The target is an AlpA family phage regulatory protein from Alphaproteobacteria.

Target sequence: MKDVIRFVSKKGLKEFVPYSPQHIDRLEKAGRFPKRVKLGPGRVAWVLSEIEDWIQGIVAKRDAKTAS

Starting antibody Fv, numbered sequentially along each chain: VH: QVQLVQSGAEVKKPGSSVKVSCKASGYTFTSNVYSWVRQAPGQGLEYLGYIDAYDGETNYNEKFKGRVTITADKSTSTAYMELSSLRSEDTAVYYCARTPAYYYYGKGLQVWGQGTMVTVSS VL: DVVMTQSPLSLPVTLGQPASISCRSSQSGQSYNGNFYVNWFQQRPGQSPRRLIYKASKRASGVPDRFSGSGSGTDFTLKISRVEAEDVGVYYCMQNYYALITFGQGTKLEIK

Predicted starting complex, target first:
């Protein structure tokens, strides 16, 4: 069975990261957050697996510091 | 297209230092983590460490502790790797590679430079 | 440190035949979602490495579908369904889960 791509709305992002929409926008513009996908005029989302990978990367970066 | 262009080949004596540059183009420099990987002749790939071009945070392979320094210059969009106290076993091709700063886990080393040959001999 | 062990180290293959390369990690790099952050790279003679596979099984952009990756836990496999002349080179697995990136030793694929 092939992987299923799942989307997360901007509102739904708060289930994963405790950031304001403005902070998410700022991080994305700086290249510090996964890029949005345009679903149509005025509709945006993020790929769930990319958000999950981003979270894991934060944890991995912390763990790399404490391990050294 | 995003490109990483490295400085030219170097011949060095044991005990000296080398500083290899990696210039990024066609891309926002501070959006990336820049990694350094080396490859001795006929050998495999060995990871040296990285710098986050946004805040300057580094992490180094313990094997090279105290000998490797990785830096970034935002004004020139250039990352550097300096290796000191060179030995003959440091003879290798040195590659820079980039990863988006937001870390798609498992997507490391997406774009590679052309490599820089560093030869350490008497 | 996570040690990545490849086998075989040398792989002569007849054109058009399948090839399989194994990679074992000394510890699991599984994320909280069950993902394995193992990558495969190809290095053609005289060239920089190129990413083929990420997250154990996903093909990178522009990689032909004859390349596939699989595995879980500590055991991972790169397969080429039908080897072509352009596939000659050295293949590396790499883990990018915790701390420091580490590579396997490489597998040299040659046409016999």
């Amino acid at each position: 069975m092939k992987d299923v791509i799942r989307f997360v709305s901007k509102k739904g992002l708060k289930e994963f990261v405790p950031y304001s929409p403005q902070h998410i926008d700022r991080l994305e513009k700086a290249g510090r957050f996964p890029k949005r996908v345009k679903l149509g005029p005025g509709r945006v989302a993020w790929v769930l697996s990319e958000i999950e990978d981003w979270i894991q990367g934060i944890v991995a970066k912390r763990d790399a510091k404490t391990a050294s | 297209q995003v490109q990483l262009v490295q400085s030219g080949a170097e011949v060095k004596k044991p005990g000296s230092s080398v500083k290899v540059s990696c210039k990024a183009s066609g891309y926002t420099f501070t959006s990336n983590v820049y990694s350094w990987v080396r490859q001795a002749p006929g050998q495999g790939l060995e990871y040296l460490g990285y710098i986050d071009a946004y805040d300057g945070e580094t992490n180094y392979n313990e094997k090279f502790k105290g000998r490797v320094t990785i830096t970034a210059d935002k004004s020139t969009s250039t990352a550097y790797m300096e290796l000191s106290s060179l030995r003959s076993e440091d003879t290798a091709v040195y590659y820079c590679a980039r990863t988006p700063a937001y870390y798609y886990y498992g997507k490391g080393l997406q774009v590679w430079g052309q490599g820089t040959m560093v030869t350490v001999s008497s | 440190d996570v040690v990545m062990t490849q086998s075989p180290l040398s792989l002569p293959v007849t054109l058009g035949q399948p090839a399989s390369i194994s990679c074992r990690s000394s510890q699991s790099g599984q994320s909280y979602n069950g993902n394995f952050y193992v990558n495969w790279f190809q290095q053609r003679p005289g060239q920089s490495p190129r990413r083929l596979i990420y997250k154990a099984s996903k093909r990178a952009s522009g990689v032909p579908d004859r390349f596939s990756g699989s595995g879980s836990g500590t055991d991972f496999t790169l397969k080429i369904s039908r080897v072509e002349a352009e596939d000659v080179g050295v293949y590396y697995c790499m883990q990018n889960y915790y701390a420091l990136i580490t590579f396997g030793q490489g597998t040299k694929l040659e046409i016999k």

Every structure and binding outcome here is a prediction from a modeled interface, not a measurement.

## Design 1

VL N96T replaces an asparagine that has no steady contact with the target. If this edit is made, does binding suffer?

Result: No, predicted binding holds steady, and the parent stays. VL Thr96 makes no steady contact either, which probably explains the tie.

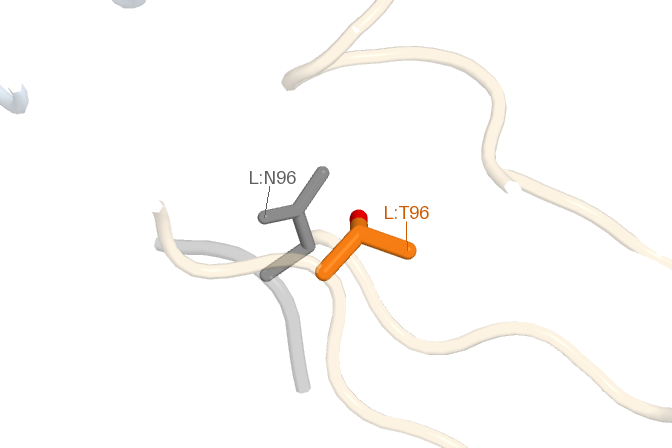
VL N96T, with the old side chain gray and the new one orange; target residues, blue when shown, are too distant to appear. Only one of the repeated predictions is pictured each time, with dashes for its possible hydrogen bonds; the text counts only contacts that most of the models share.

## Design 2

VH Lys107 also lacks a stable partner on the target. Could you say whether VH K107Q is likely to hurt the interaction?

Result: No, the modeled interaction stays about the same, and the edit is not kept. The glutamine finds no partner, and VL Lys55 loses its packing against target Asp53 at no evident cost.

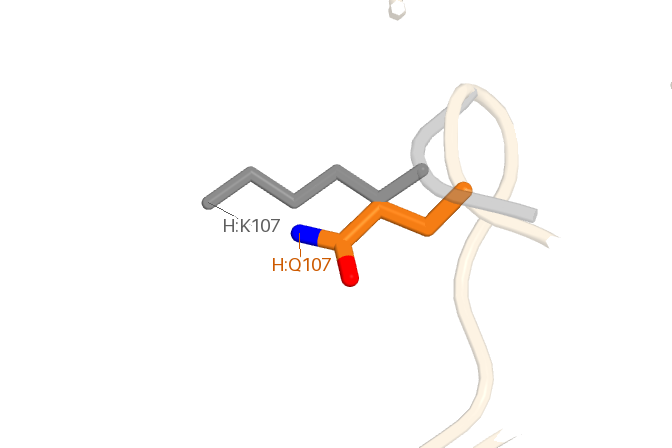
VH K107Q, with no target residue near enough to draw.

## Design 3

VH A101E comes with VL N33R and K55T. VH Ala101 grazes target Gly31 and Arg32, VL Asn33 rests on target Glu52, and VL Lys55 forms a salt bridge with target Asp53. Assuming this design is built, does it beat the parent?

Result: Probably not; it is predicted to fall short and is dropped. The model cannot place it reliably on the target, so no new contacts explain the loss.

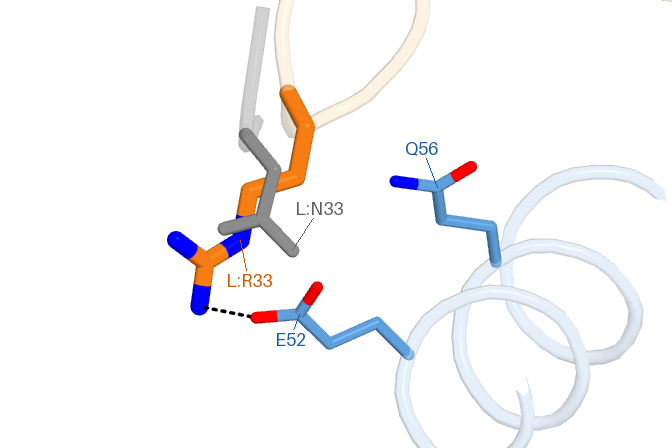
VL N33R beside target Glu52 and Gln56.

## Design 4

VH A53P and G106V change residues with no steady contact, while VL Y37L replaces a tyrosine that hydrogen-bonds to target Asp53 and lies against target Gln56. Does binding suffer?

Result: No, predicted binding improves, and this becomes the parent. VH Val106 now packs against target Asp53 and Gln56, VL Leu37 only brushes the latter, and VH Pro53 makes no steady contact. VH Tyr105 also reaches target Lys61. The valine may fill space that glycine leaves empty, but no edit is tested alone.

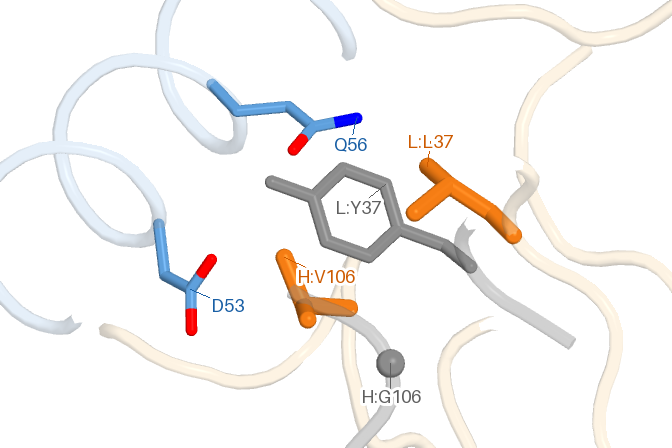
VL Y37L and VH G106V beside target Asp53 and Gln56.

## Design 5

VH Ser31 touches target Gly31, VH Asp52 pairs with target Arg32, and VH Tyr105 covers target Gly57, Ala60 and Lys61. Are VH S31L, D52Q and Y105Q likely to hurt?

Result: Yes, they are predicted to hurt, so the parent stays. The binder shifts on the target. VH Leu31 still touches target Gly31, but VH Gln52 loses the salt bridge and VH Gln105 no longer reaches target Lys61. A new bridge from VH Asp55 to target Arg32 apparently does not compensate.

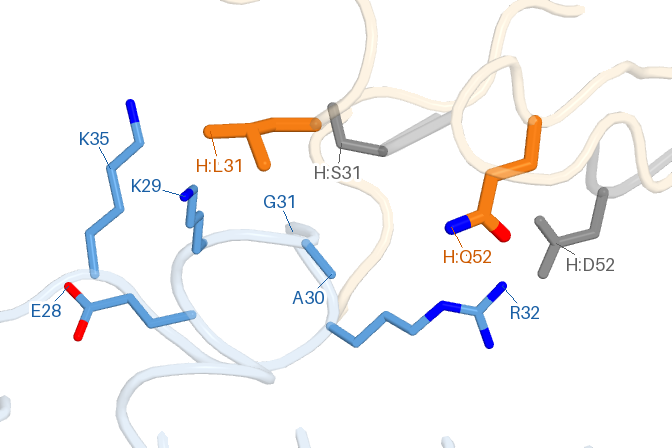
VH S31L and D52Q near target Ala30, Gly31 and Arg32.

## Design 6

VH T30Y joins VL Y32T and K55N. The VH Thr30 backbone hydrogen-bonds to target Arg32, VL Tyr32 lies on target Ile55 and Gln56, and VL Lys55 pairs with target Asp53. Would this design outdo the parent?

Result: Probably not; computed binding is weaker, and the edits are discarded. VH Tyr30 keeps the backbone bond, VL Thr32 hydrogen-bonds to target Arg62 and Asp63, and VL Asn55 to target Gln56. Hydrogen bonds must compete with water, so these may not repay the lost aromatic packing.

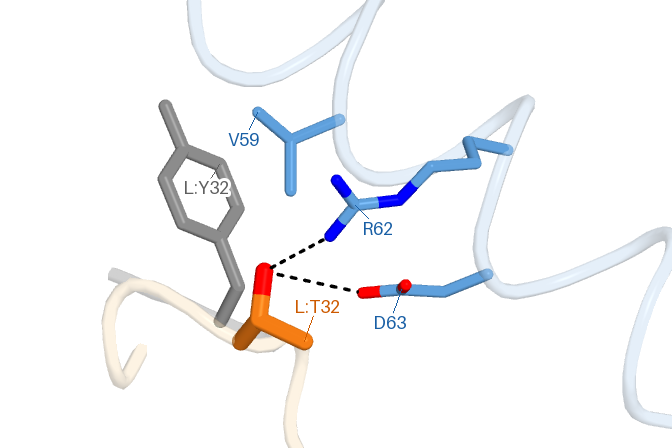
VL Y32T near target Val59, Arg62 and Asp63, with the old binder laid onto the new pose.

## Design 7

VH E57D shortens an acidic side chain that forms a salt bridge with target Lys61. Does binding suffer?

Result: No, it is expected to hold steady, and the parent is unchanged. VH Asp57 pairs with both target Lys61 and Lys65, and the VH Thr58 backbone also bonds to the latter. Extra links to flexible lysines may be worth little.

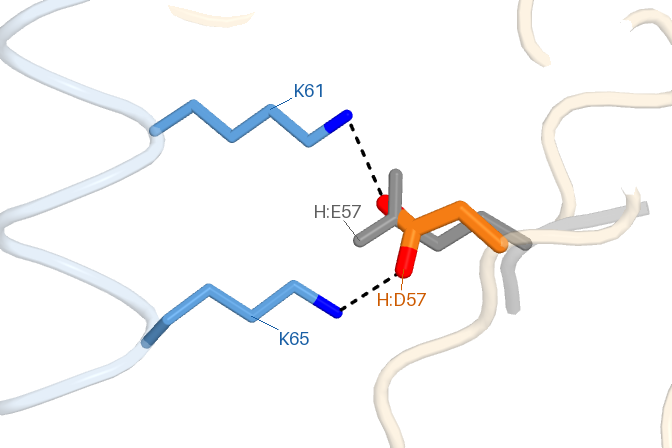
VH E57D beside target Lys61 and Lys65.

## Design 8

VH Tyr102 sits against target Gly31 through Pro34 and Trp54. VH Tyr105 covers target Gly57, Ala60 and Lys61, and VH Val106 meets target Asp53 and Gln56. Would you expect VH Y102F, Y105T and V106R to hurt?

Result: Yes, the modeled interaction weakens, and the parent stays. VH Phe102 loses target Gly31 and Arg32, and VH Thr105 keeps only target Ala60. The reduced packing may outweigh a new salt bridge from VH Arg106 to target Asp53.

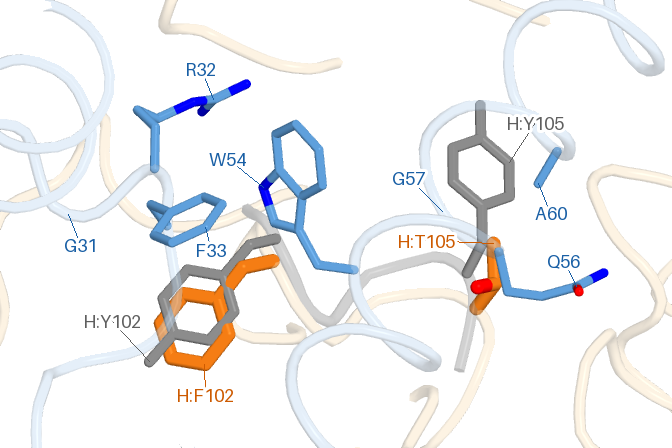
VH Y102F and Y105T near target Arg32, Phe33, Trp54 and Ala60.

## Design 9

VH Y105G removes the ring lying over target Gly57, Ala60 and Lys61, VH V106I enlarges the valine on target Asp53 and Gln56, and VL Y97R replaces a tyrosine without steady contacts. Does this design beat the parent?

Result: Probably not; they are predicted to be even, so the parent remains. VH Gly105 hardly meets target Ala60, while VH Ile106 preserves the valine's contacts. New salt bridges, from VL Arg97 to target Asp63 and VH Asp52 to target Lys61, may offset the missing ring.

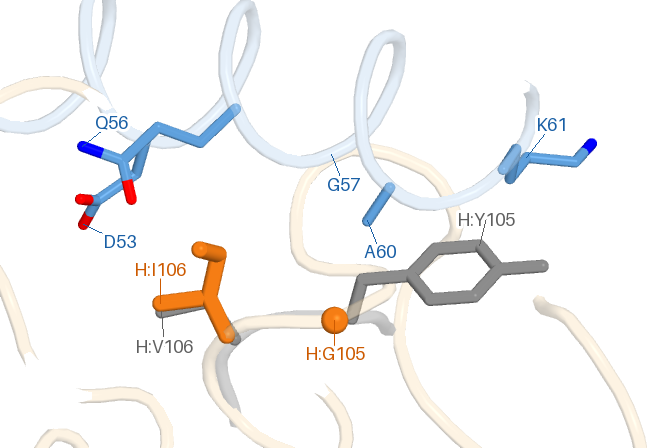
VH V106I and Y105G near target Asp53, Gln56, Ala60 and Lys61.

## Design 10

VH Ala101 grazes target Arg32, VH Val106 meets target Asp53 and Gln56, and VL Asn96 has no steady partner. If VH A101K and V106P are made with VL N96T, does binding suffer?

Result: Yes, predicted binding suffers, and the design is set aside. VH Lys101 brings a positive charge close to target Arg32 and Lys61, which plausibly repel it. VH Pro106 loses target Gln56, and VL Thr96 remains unengaged.

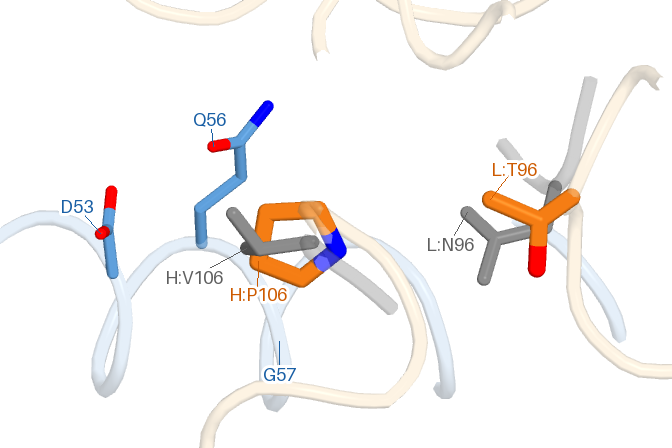
VH V106P and VL N96T, with target Asp53, Gln56 and Gly57.

## Design 11

VH Ser31 touches target Gly31, VH Tyr54 rests on target Arg32, and VL Ala99 brushes target Ala64. Are VH S31L and Y54D, together with VL A99V, likely to hurt?

Result: Yes, the prediction is worse, and the parent stays. No dependable binding arrangement emerges, so contacts cannot tell us why.

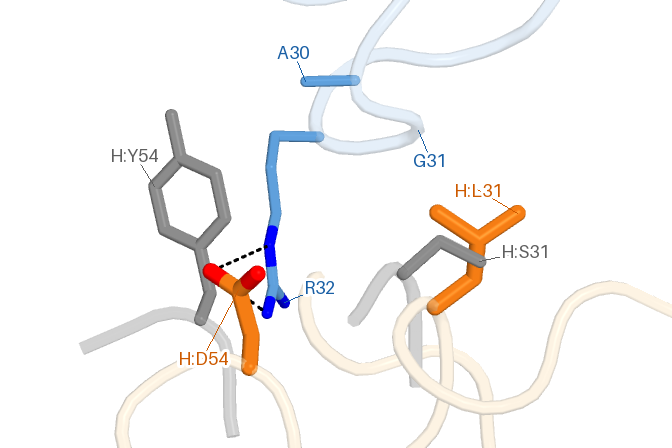
VH S31L and Y54D near target Ala30, Gly31 and Arg32.

## Design 12

VH T30D and Y54Q alter two residues that contact target Arg32, and VH V106F enlarges the one on target Asp53 and Gln56. If built, would this design bind better than the parent?

Result: Probably not; it falls short in the model and is not kept. VH Asp30 retains the backbone bond to target Arg32, VH Gln54 adds a hydrogen bond to it, and VH Phe106 extends to target Gly57. These contacts do not explain the decline.

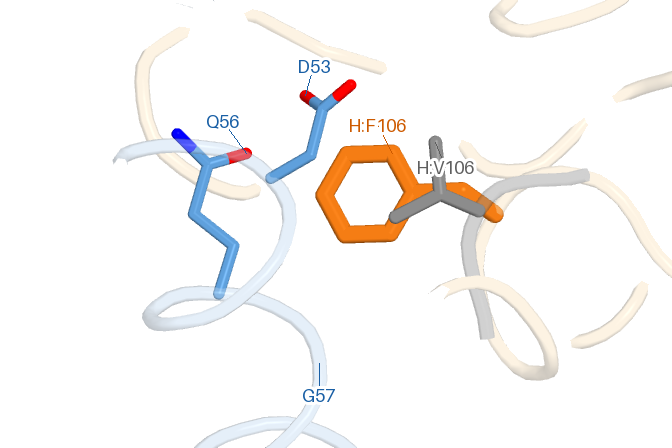
VH V106F beside target Asp53, Gln56 and Gly57.

## Design 13

VH P100L replaces a CDR-H3 proline that makes no steady target contact. Does binding suffer?

Result: No, computed binding improves, making this the new parent. VH Leu100 has no steady contact either, but VH Tyr105 gains target Ala64, VH Lys107 pairs with target Asp53, and VL Lys55 hydrogen-bonds to target Gln56. Some packing is lost, including that of VH Val106 on target Asp53. Proline restricts the backbone, so replacing it may let the loop settle more favorably.

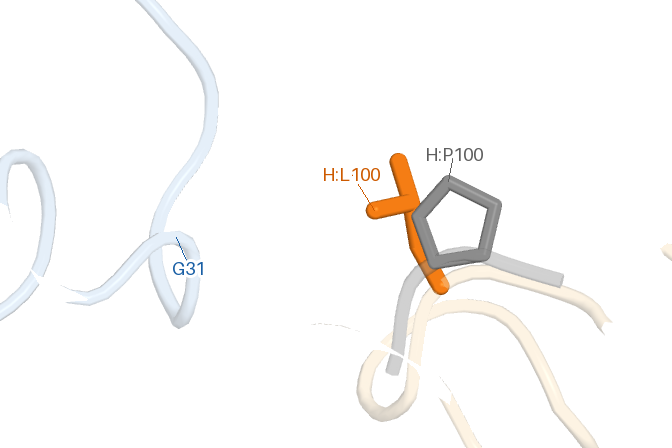
VH P100L, with target Gly31.

## Design 14

VL Gln30 just reaches target Asp63, while VL Asn96 and Ile101 have no steady contacts. Could you say whether VL Q30N, N96T and I101Y will hurt?

Result: No, they are predicted to help, and all three carry forward. VL Asn30 hydrogen-bonds to target Asp63, while the other two positions stay unengaged. Target Lys65 trades a salt bridge with VH Glu57 for packing with VL Tyr98 and a backbone bond with VL Ala99. The shorter amide and an adjusted CDR-L3 may both contribute.

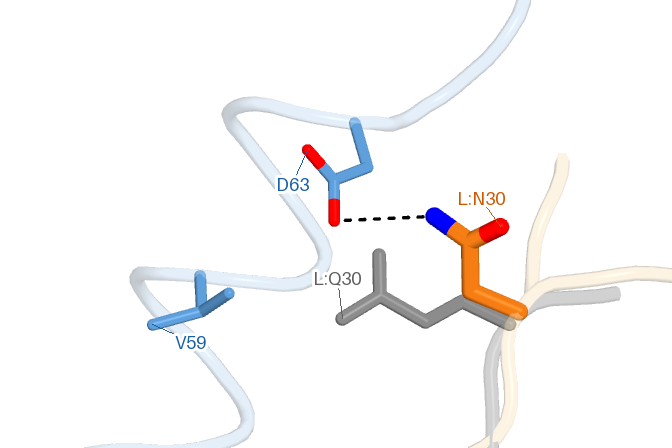
VL Q30N beside target Val59 and Asp63.

## Design 15

VH D52N and Y54P replace the acid and the ring that hold target Arg32, and VL L37V trims a leucine grazing target Ala60. Does this design beat the parent?

Result: Probably not; predicted binding is weaker, and the parent stands. VH Asn52 loses target Arg32, VH Pro54 scarcely reaches it, and VL Val37 only brushes target Gln56. The looser hold on the arginine may contribute, as may the lost bond from VL Asn30 to target Asp63.

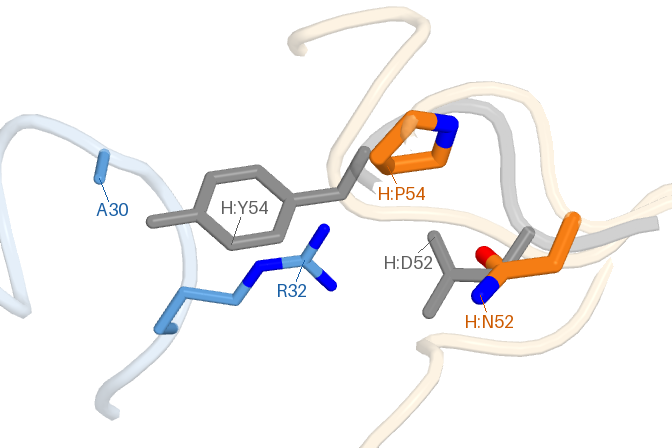
VH Y54P and D52N near target Ala30 and Arg32.

## Design 16

VL Tyr97 now lightly touches target Ala64 and Lys65. If VL Y97R is made alone, does binding suffer?

Result: Yes, predicted binding suffers greatly, and the edit is rejected. VL Arg97 packs against target Asp63 and bonds to its backbone, while VL Asn30 and Tyr32 lose their hydrogen bonds to that aspartate. The arginine seems to displace better partners. The parent of design 9 lacks VL Asn30, which may partly explain the tolerance there.

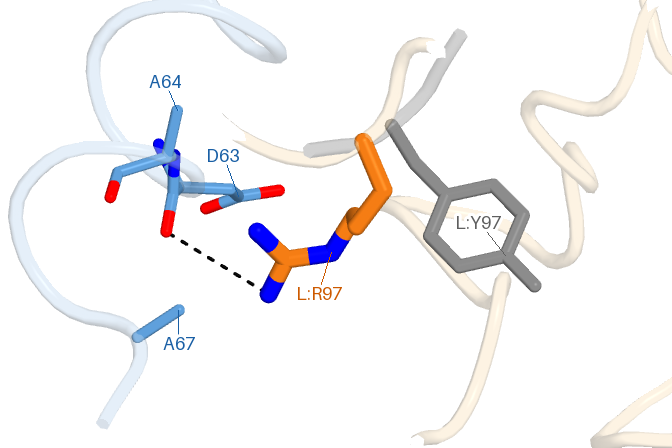
VL Y97R beside target Asp63, Ala64 and Ala67.

## Design 17

VH D52Y replaces the aspartate that forms a salt bridge with target Arg32. Is it likely to hurt?

Result: No, the modeled interaction stays about level, and the parent is retained. VH Tyr52 only grazes the arginine, while VH Tyr103 gains a hydrogen bond to the backbone of target Glu50. The bridge appears dispensable, so its loss alone may not explain designs 5 and 15.

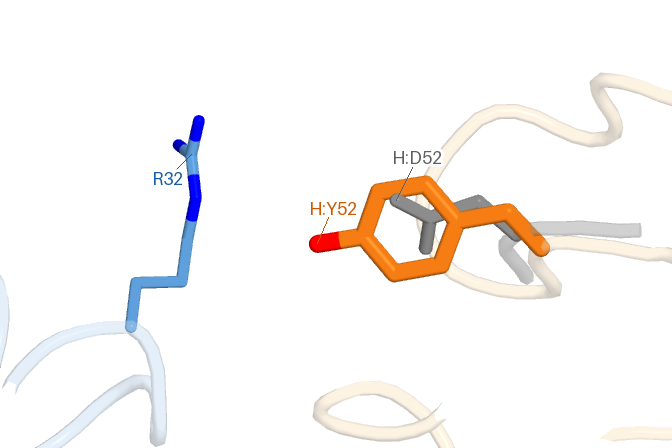
VH D52Y beside target Arg32.

## Design 18

VH Y105P replaces the tyrosine lying along target Ala60, Lys61 and Ala64. Assuming it is built, does this design beat the parent?

Result: No, it is predicted to fall far short and is dropped. VH Pro105 meets target Gly57 and Ala60, the binder shifts, and VL Asn30 and Tyr32 lose contacts. Since glycine is tolerated in design 9, proline's backbone constraint may matter beyond the missing ring.

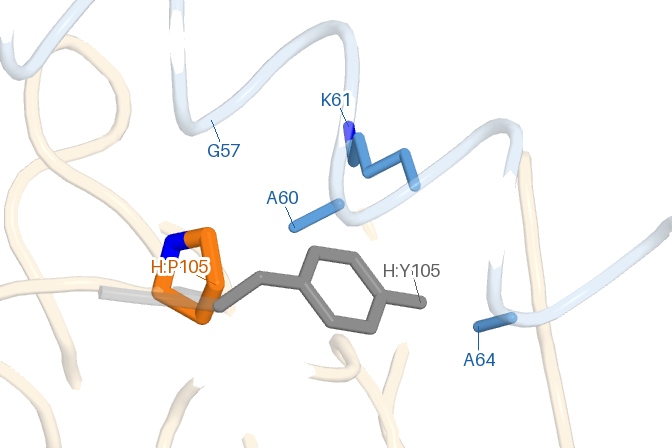
VH Y105P near target Gly57, Ala60, Lys61 and Ala64.

## What the predictions favor

Design 14 is the best overall, with a confidently modeled interface and far better predicted binding than the start. It carries VH A53P, P100L and G106V, and VL Q30N, Y37L, N96T and I101Y.

Final sequence: VH: QVQLVQSGAEVKKPGSSVKVSCKASGYTFTSNVYSWVRQAPGQGLEYLGYIDPYDGETNYNEKFKGRVTITADKSTSTAYMELSSLRSEDTAVYYCARTLAYYYYVKGLQVWGQGTMVTVSS VL: DVVMTQSPLSLPVTLGQPASISCRSSQSGNSYNGNFLVNWFQQRPGQSPRRLIYKASKRASGVPDRFSGSGSGTDFTLKISRVEAEDVGVYYCMQTYYALYTFGQGTKLEIK

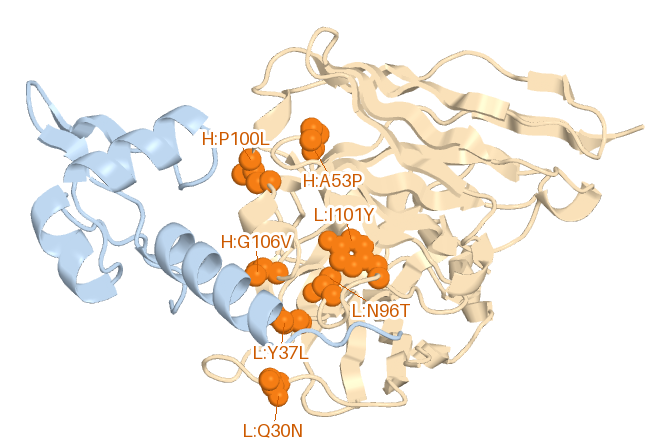
The final complex, with the target pale blue, the binder pale orange and side chains that differ from the start as orange spheres.

The predictions favor aromatic packing: VH Tyr54 on target Arg32, VH Tyr102 on target Arg32 through Pro34 and Trp54, and VH Tyr105 and VL Tyr32 along the target helix around Ala60. A branched aliphatic residue at VH 106 seems to suit target Gln56, though that evidence comes from combined edits. Away from direct contact, leucine is favored over proline at VH 100.

Among polar contacts, the favored design offers VH Lys107 and VL Lys55 to target Asp53, an acid at VH 57 to target Lys61, and hydrogen-bond donors at VL 30 and 32 to target Asp63.

The clearest things to avoid in this design are proline at VH 105 and arginine at VL 97. Less certainly, the predictions disfavor a charge at VH 101 and replacing VH Tyr54 or VL Lys55. An added salt bridge or hydrogen bond does not by itself ensure better predicted binding.